The starting design is a 76-residue minibinder set against a TIGR02647 family protein from a Parachlamydiaceae bacterium.

Target sequence, possibly one domain of the protein: MGNKSHTKDEKLMVCLYETALEANDVHAQFSRYDIGGKIGLHPKGIDTICVLLLQANFIKKGDQDKILLTKNGEELVHRLLRE

Starting binder: MREIRLSRRERRVVRRVVRRQRRRAEARGEEWEGEPTIYGNAYFVAQLALHGAPERLSPEELRVARRAARLLAAQQ

In silico complex, binder last:
Amino acid sequence: MGNKSHTKDEKLMVCLYETALEANDVHAQFSRYDIGGKIGLHPKGIDTICVLLLQANFIKKGDQDKILLTKNGEELVHRLLRE
Amino acid sequence: MREIRLSRRERRVVRRVVRRQRRRAEARGEEWEGEPTIYGNAYFVAQLALHGAPERLSPEELRVARRAARLLAAQQ
């Protein structure tokens, strides 16, 4: 746990968080395919991961294909970044 | 489409943890968004066990959450 790399779903959330910080707006929405593409995911894999994260309340839907973190997702990312 | 092989008792435990965490968030004025499914709920509790928030889980809940984590990891 402490020394291993993040899983694909964790990488997606971290990338989403970091992209929002770069835009100076943690509530900003981003295309899930833009975020997933940054970490090398295929669209099918992106869809699968996003369904999971939505069901777990770590992300929520924005306009069209966009996503943003929930407060639960932000907290999880903060913990992931400390590990 | 995705399934997680938890017993009926284990699914009840997972739902209990999620409901408690939802109530805590709502008490802080936060919304809990998302469609509840057993698979998504299992993922949520697994993340609590994996990433350092286990202090909010009883010994039984932690055992179930850790089993959920192992089951989810087997898909990778």

The binder's second helix lays Tyr39, Tyr43, Phe44 and Gln47 across a hydrophobic patch formed by target Leu52, Leu53, Ala56, Phe58 and Leu76. Farther along, binder His51 hydrogen-bonds to target Glu10 and Glu83, while the loop before the helix meets target Gln55, Asn57 and Lys60. All structures and binding effects here are computed, and only experiments could confirm them. Each candidate is built from and compared with the reference, the best design so far.

Is Gly34Ala, at a binder loop residue that grazes target Leu54, expected to enhance or reduce affinity? It is expected to do neither, and the reference stays. Alanine rests against target Gln55 and binder Met1 meets target Val51, apparently adding little.

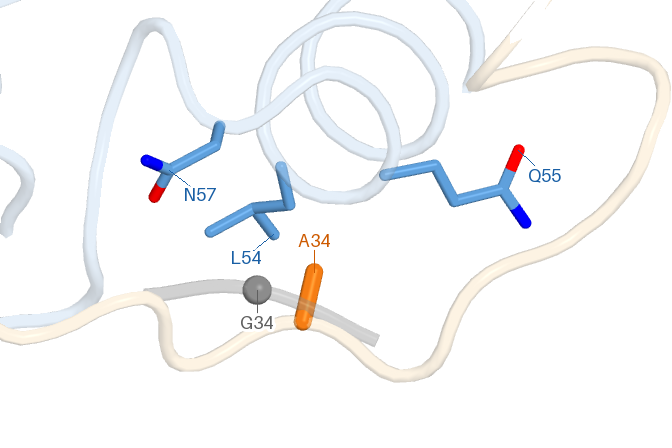
Gly34Ala near target Leu54, Gln55 and Asn57, with the old residue gray, the new one orange and target residues blue. The close-ups each come from a single predicted structure, whose polar contacts are dashed; the discussion ignores those that don't recur across predictions.

Binder Thr37 hydrogen-bonds to target Gln55 and binder Tyr43 to target Asp9, while Tyr39, Tyr43 and Gln47 cover the target's hydrophobic patch. Is Thr37Ser/Tyr39Leu/Tyr43Leu/Gln47Glu likely to gain or lose affinity? It is likely to gain, and becomes the reference. Ser37 keeps its hydrogen bond, both leucines touch target Leu52, and the Asp9 bond disappears. Glu47 lies against target Phe58 and Leu76, close to the like-charged Glu10. Leucine may suit the patch better than tyrosine, but no single edit can take the credit.

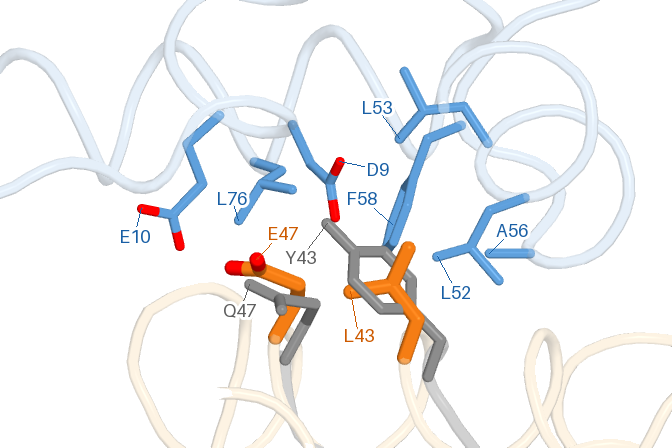
Tyr43Leu/Gln47Glu with target Asp9, Glu10, Leu52, Phe58 and Leu76.

Is Ala46Gly, at a second-helix position with no lasting target contact, likely to harm binding? No, it is likely beneficial, and it is carried forward. Glycine makes no lasting contact either, so the contacts leave this gain unexplained.

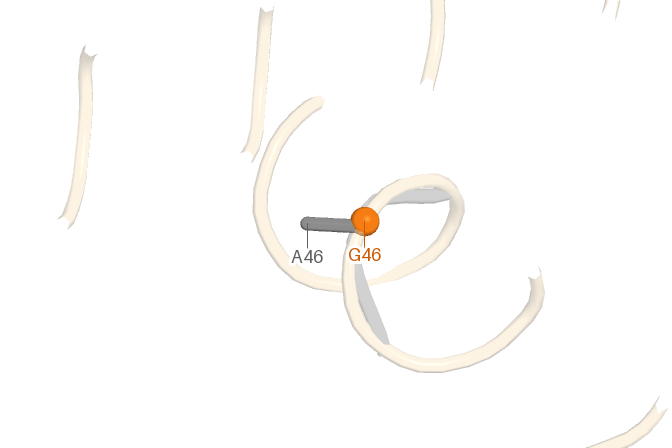
Ala46Gly, with no target residue close enough to draw.

Leu72, in the binder's third helix, does not engage the target. Would the binder bind better or worse after Leu72Tyr? Worse, by prediction, so leucine stays. Tyrosine hydrogen-bonds to target Asp9 and touches Leu52 there, showing that added contacts need not improve a design.

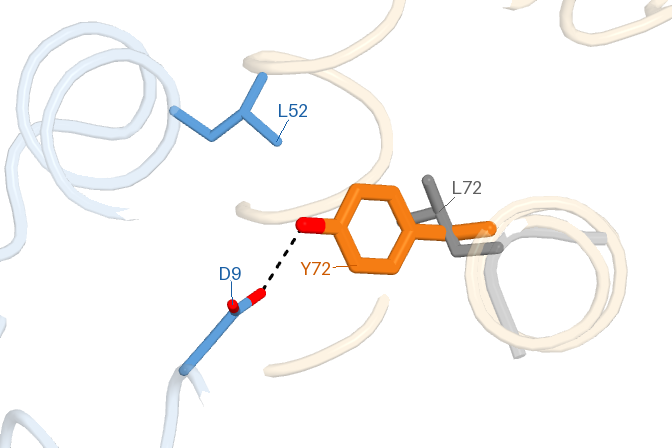
Leu72Tyr with target Asp9 and Leu52.

Binder Gly52 hydrogen-bonds through its backbone to target Arg79. Would Gly52Asn be a step backward? Yes, predicted binding worsens sharply, and the edit is dropped. Asparagine keeps the bond and adds contact with target Leu76. The site may need glycine's small size or backbone freedom.

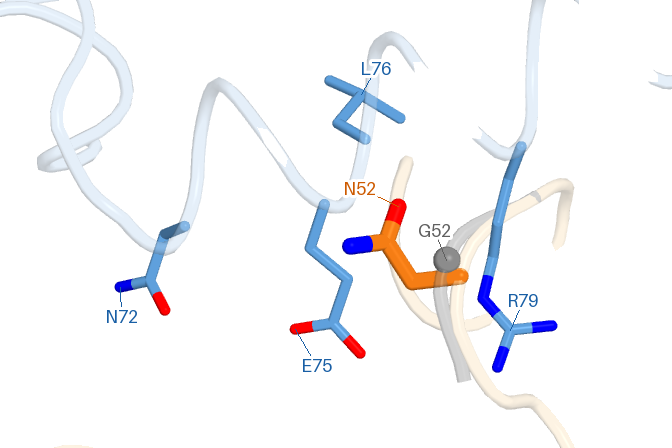
Gly52Asn with target Asn72, Glu75, Leu76 and Arg79.

Binder loop residue Glu55 forms a salt bridge with target Arg79. Is Glu55Pro expected to be affinity-enhancing or affinity-reducing? It is expected to be reducing, and is not kept. Proline has no stable target contact, and a bridge from binder Arg56 to target Glu75 also vanishes. The lost charge pairs probably explain the decline.

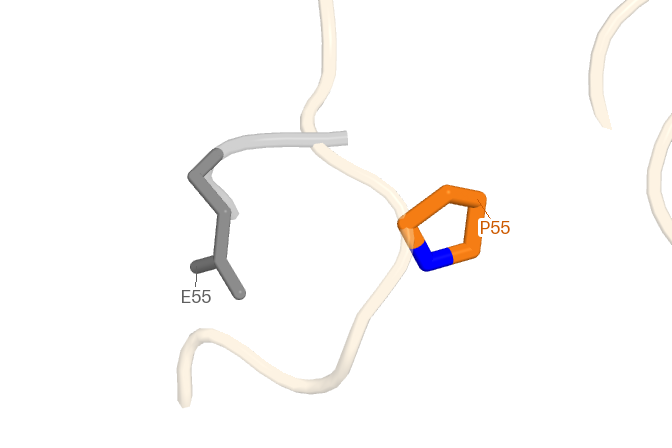
Glu55Pro, with the old binder laid onto the new pose and no target residue close enough to draw.

Binder Arg28 grazes target Lys71 and Asn72, and binder Gly40 skims target Leu52, Gln55 and Ala56. His51 and Glu55 hold their polar links to the target. Is Arg28Tyr/Gly40Tyr/His51Tyr/Glu55Gln likely to gain or lose affinity? It is likely to lose a great deal, and the reference stands. The candidate cannot be placed reliably on the target. Crowding at position 40 and broken polar links are plausible causes, but they cannot be separated.

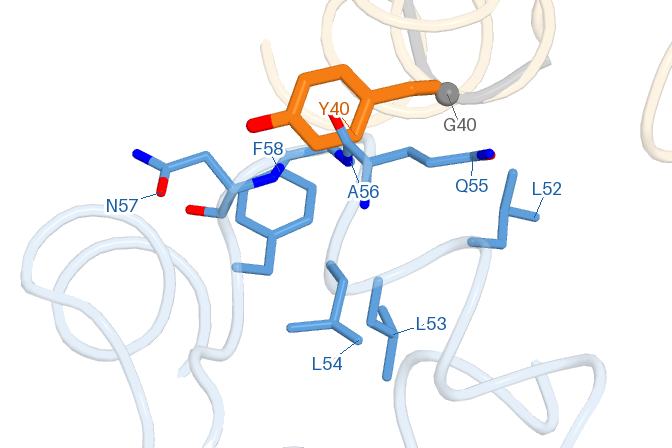
Gly40Tyr laid onto the earlier design's pose, with target Leu52 through Phe58.

Binder Glu30 touches target Lys71, binder Glu35 brushes target Gln55, and Leu43 and Phe44 sit on the target's hydrophobic patch. Is Glu30Asn/Glu35Leu/Leu43Tyr/Phe44Ala likely to be harmful? Yes, likely very harmful, so all are discarded. No dependable bound arrangement emerges. Removing the Phe44 ring could leave a hollow, though any of the edits may contribute.

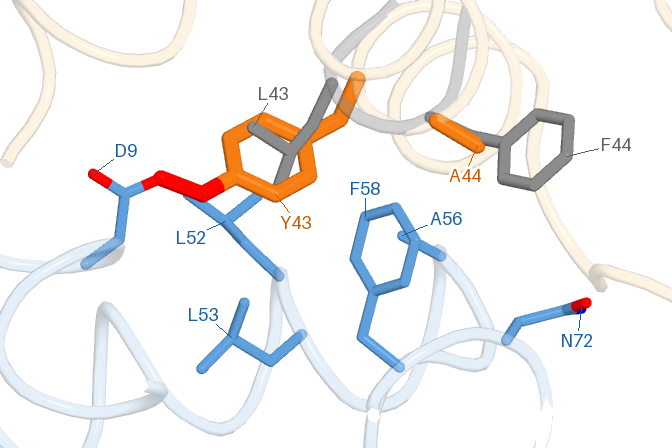
Leu43Tyr/Phe44Ala with target Asp9, Leu52, Ala56 and Phe58.

Ala25, in the binder's first helix, has no consistent target partner. Would binding be better or worse after Ala25Asn? Far better, by prediction, and this becomes the reference. Asparagine hydrogen-bonds to target Asn57. Binder Gln21 gains a hydrogen bond to target Asn72, and binder Arg28 replaces Arg56 in bridging to target Glu75. The small amide seems to anchor the first helix against this polar surface.

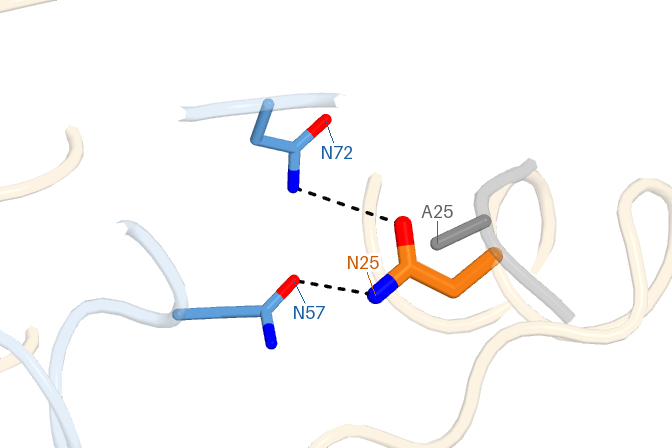
Ala25Asn with target Asn57 and Asn72.

Would Glu55Asn, at the binder's salt bridge to target Arg79, be a step backward? Yes, modelled binding worsens greatly, so glutamate remains. The shorter, neutral asparagine holds no target contact, and binder Gln21 and Arg28 lose their bonds to target Asn72. Binder Glu47 and Arg56 also approach like charges, target Asp9 and Arg79 respectively. The bridge may help position the whole binder.

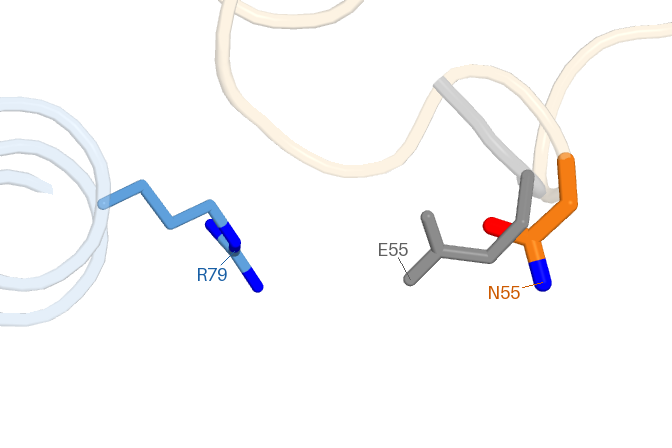
Glu55Asn with target Arg79.

Binder Glu47 touches target Phe58 and Leu76 and lies beside the target's acidic Glu10. Is Glu47Arg expected to enhance or reduce affinity? It is expected to reduce it greatly, and is set aside. Yet arginine keeps the packing, forms salt bridges with target Asp9 and Glu10, and hydrogen-bonds to target Thr7, while binder Arg56 regains target Glu75. These contacts do not explain the loss, though fitting a long cation here may carry a cost.

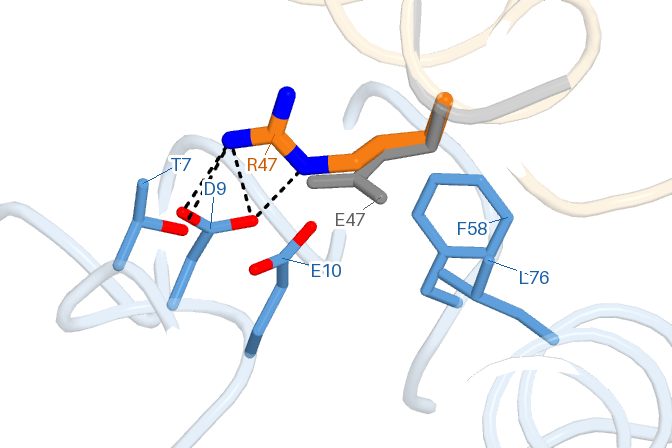
Glu47Arg with target Thr7, Asp9, Glu10, Phe58 and Leu76.

Binder Gln21 and Arg28 bond to target Asn72, with Arg28 also reaching target Lys71 and Glu75. Binder Ser37 bonds to target Gln55, and binder Leu39 grazes target Leu52. Is Gln21His/Arg28Gln/Ser37Arg/Leu39Ala likely to harm binding? Yes, it is likely harmful, and the reference holds. His21 and Gln28 disengage, Arg37 touches Gln55 without a hydrogen bond, and Ala39 makes only glancing contact. Binder Asn25, Glu33 and Gly34 lose hydrogen bonds too. The thinner polar network probably outweighs gains such as a backbone bond from binder Gly40 to target Gln55.

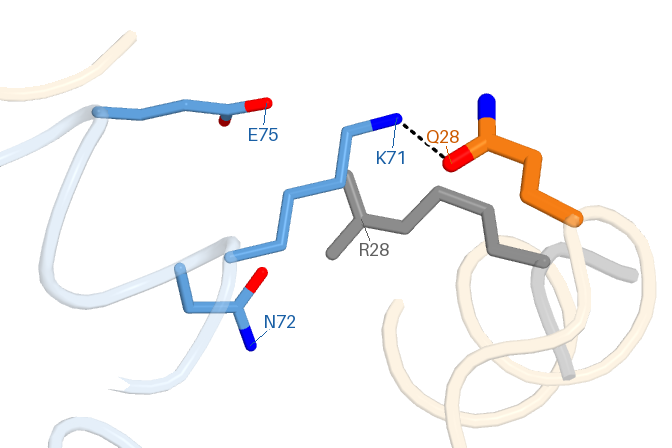
Arg28Gln with target Lys71, Asn72 and Glu75.

Binder Glu35 only brushes target Gln55. Would the binder bind better or worse after Glu35Lys? Much worse, the prediction suggests, so it is not adopted. Lysine touches just as lightly, but binder Gly34 loses its backbone bond with target Leu54, and binder Glu47 nears target Asp9. Glutamate may help maintain the loop's shape.

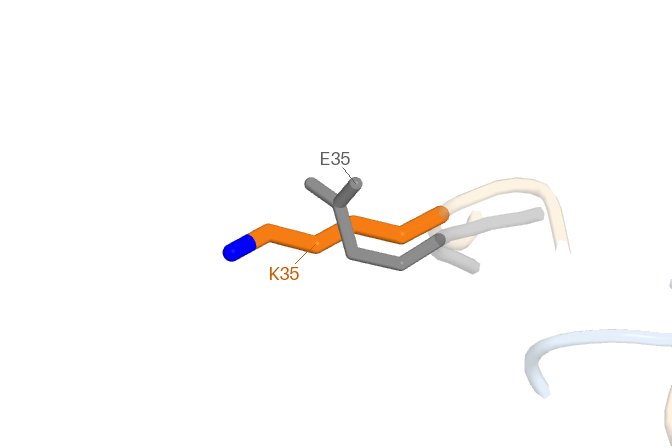
Glu35Lys, with no target residue near enough to show.

Binder Glu33 touches target Lys60 and bonds to the backbone of target Lys61. Leu39 borders the target's hydrophobic patch, Leu43 covers it, and Gly52 bonds to target Arg79. Would Glu33Val/Leu39Phe/Leu43Phe/Gly52Asn be a step backward? Yes, predicted binding falls steeply, and nothing is kept. Val33 and Phe39 make only faint contact, Phe43 additionally reaches target Asp9, and Asn52 adds target Leu76. Binder Gln21 and Asn25 lose their hydrogen bonds. Gly52Asn fares badly alone and may account for part of this.

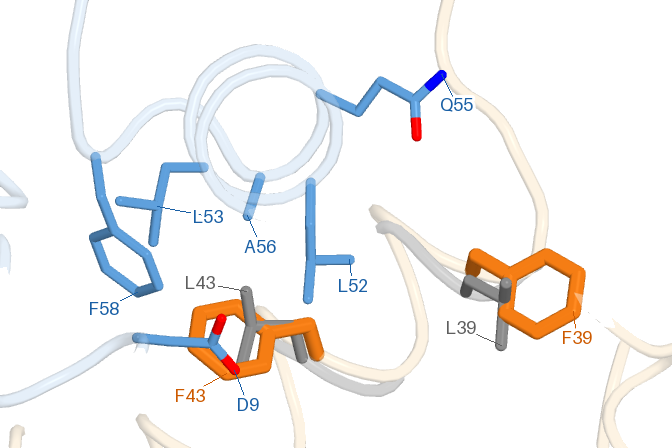
Leu39Phe/Leu43Phe with target Asp9, Leu52, Gln55 and Phe58.

Binder Gln21 bonds to target Asn72, Leu43 and Glu47 rest on the target's hydrophobic patch, and Gly46 has no target partner. Is Gln21Phe/Leu43Tyr/Gly46Ala/Glu47His expected to enhance or reduce affinity? A large reduction is expected, leaving the reference unchanged. Tyr43 bonds to target Asp9 and His47 stays on the patch, but Phe21 and Ala46 hold no contact, and binder Asn25 and Arg28 lose hydrogen bonds. A loosened first helix and the reversal of Ala46Gly may both matter.

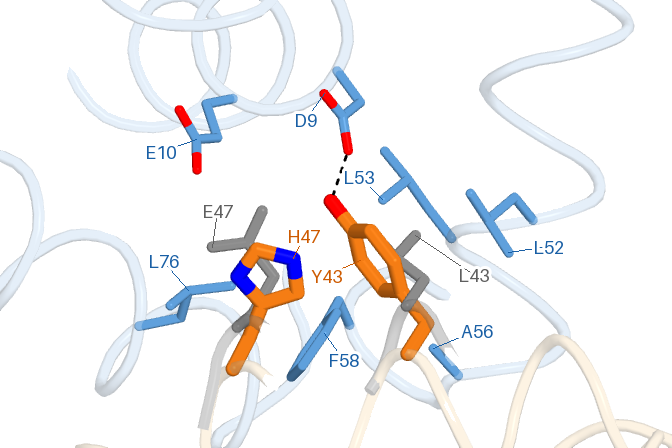
Leu43Tyr/Glu47His with target Asp9, Glu10, Leu52, Phe58 and Leu76.

Is Glu55Leu, at the binder residue paired with target Arg79, likely to gain or lose affinity? It is likely to lose heavily, and is dropped. Leucine finds no steady partner, and binder Gln21 and Arg28 lose their bonds to target Asn72, although binder Leu48 and His51 gain packing on the patch. As with proline and asparagine, the missing negative charge is the probable cause.

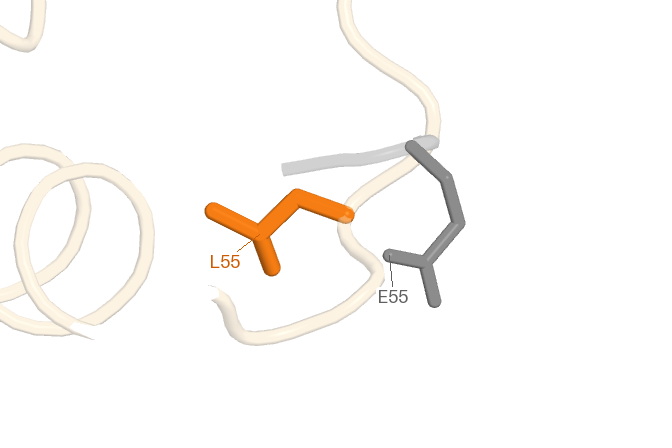
Glu55Leu, with the old binder laid onto the new pose and no target residue near enough to show.

Is Glu35Phe, where the binder loop lightly meets target Gln55, likely to be harmful? Yes, likely severely so, and glutamate stays. No trustworthy placement on the target is found. Together with the lysine result, this suggests an indirect role for Glu35, through charge or loop shape.

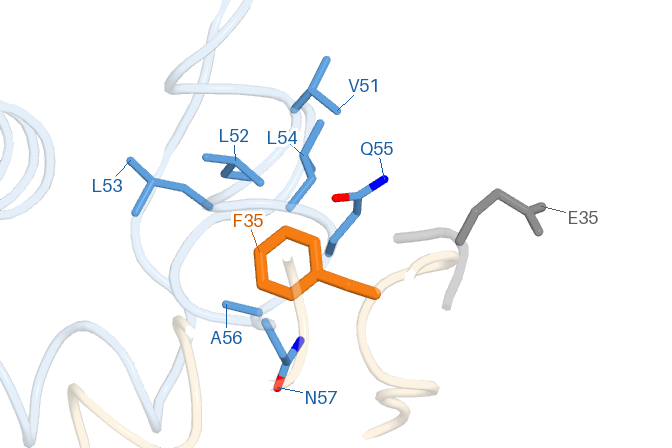
Glu35Phe laid onto the earlier design's pose, with target Val51 through Asn57.

The best design overall carries Ala25Asn/Thr37Ser/Tyr39Leu/Tyr43Leu/Ala46Gly/Gln47Glu. It is predicted to bind far better than the start, with a confidently modelled interface.

Final binder: MREIRLSRRERRVVRRVVRRQRRRNEARGEEWEGEPSILGNALFVGELALHGAPERLSPEELRVARRAARLLAAQQ

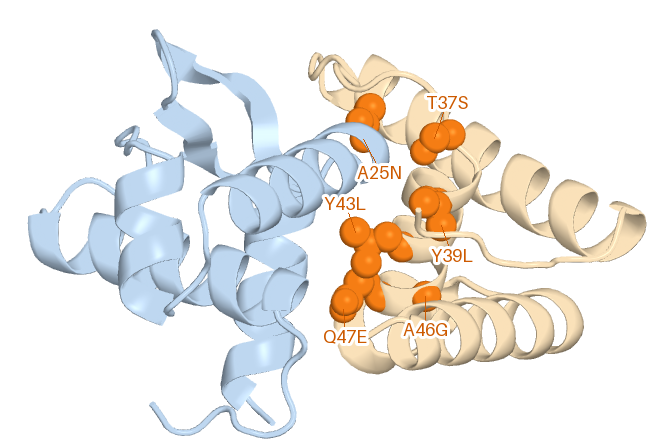
The whole final complex, with the target pale blue, the binder pale orange and side chains that differ from the start as orange spheres.

The predictions favor a hydrophobic center surrounded by polar anchors. At the center, binder Leu43 and Phe44 cover the patch around target Ala56 and Phe58, with Glu47 alongside and glycine preferred over alanine at 46. On the first helix, asparagine at 25 pairs with target Asn57, supported by Gln21 and a positive Arg28 facing target Asn72 and Glu75. In the binder loop, Glu30, Trp32, Glu33, Gly34 and a small hydroxyl at 37 supply further polar links. At the other end, binder His51 bonds to target Glu10 and Glu83, while glycine at 52 and a negative charge at 55 hold target Arg79.

The predictions disfavor replacing binder Glu55 or Glu35, or placing asparagine at 52, arginine at 47 or tyrosine at 72. Aromatic residues at 43 also look unpromising, though they are only compared alongside other edits. Against this target, an extra contact does not guarantee better predicted binding, and a residue with hardly any contact can still matter greatly.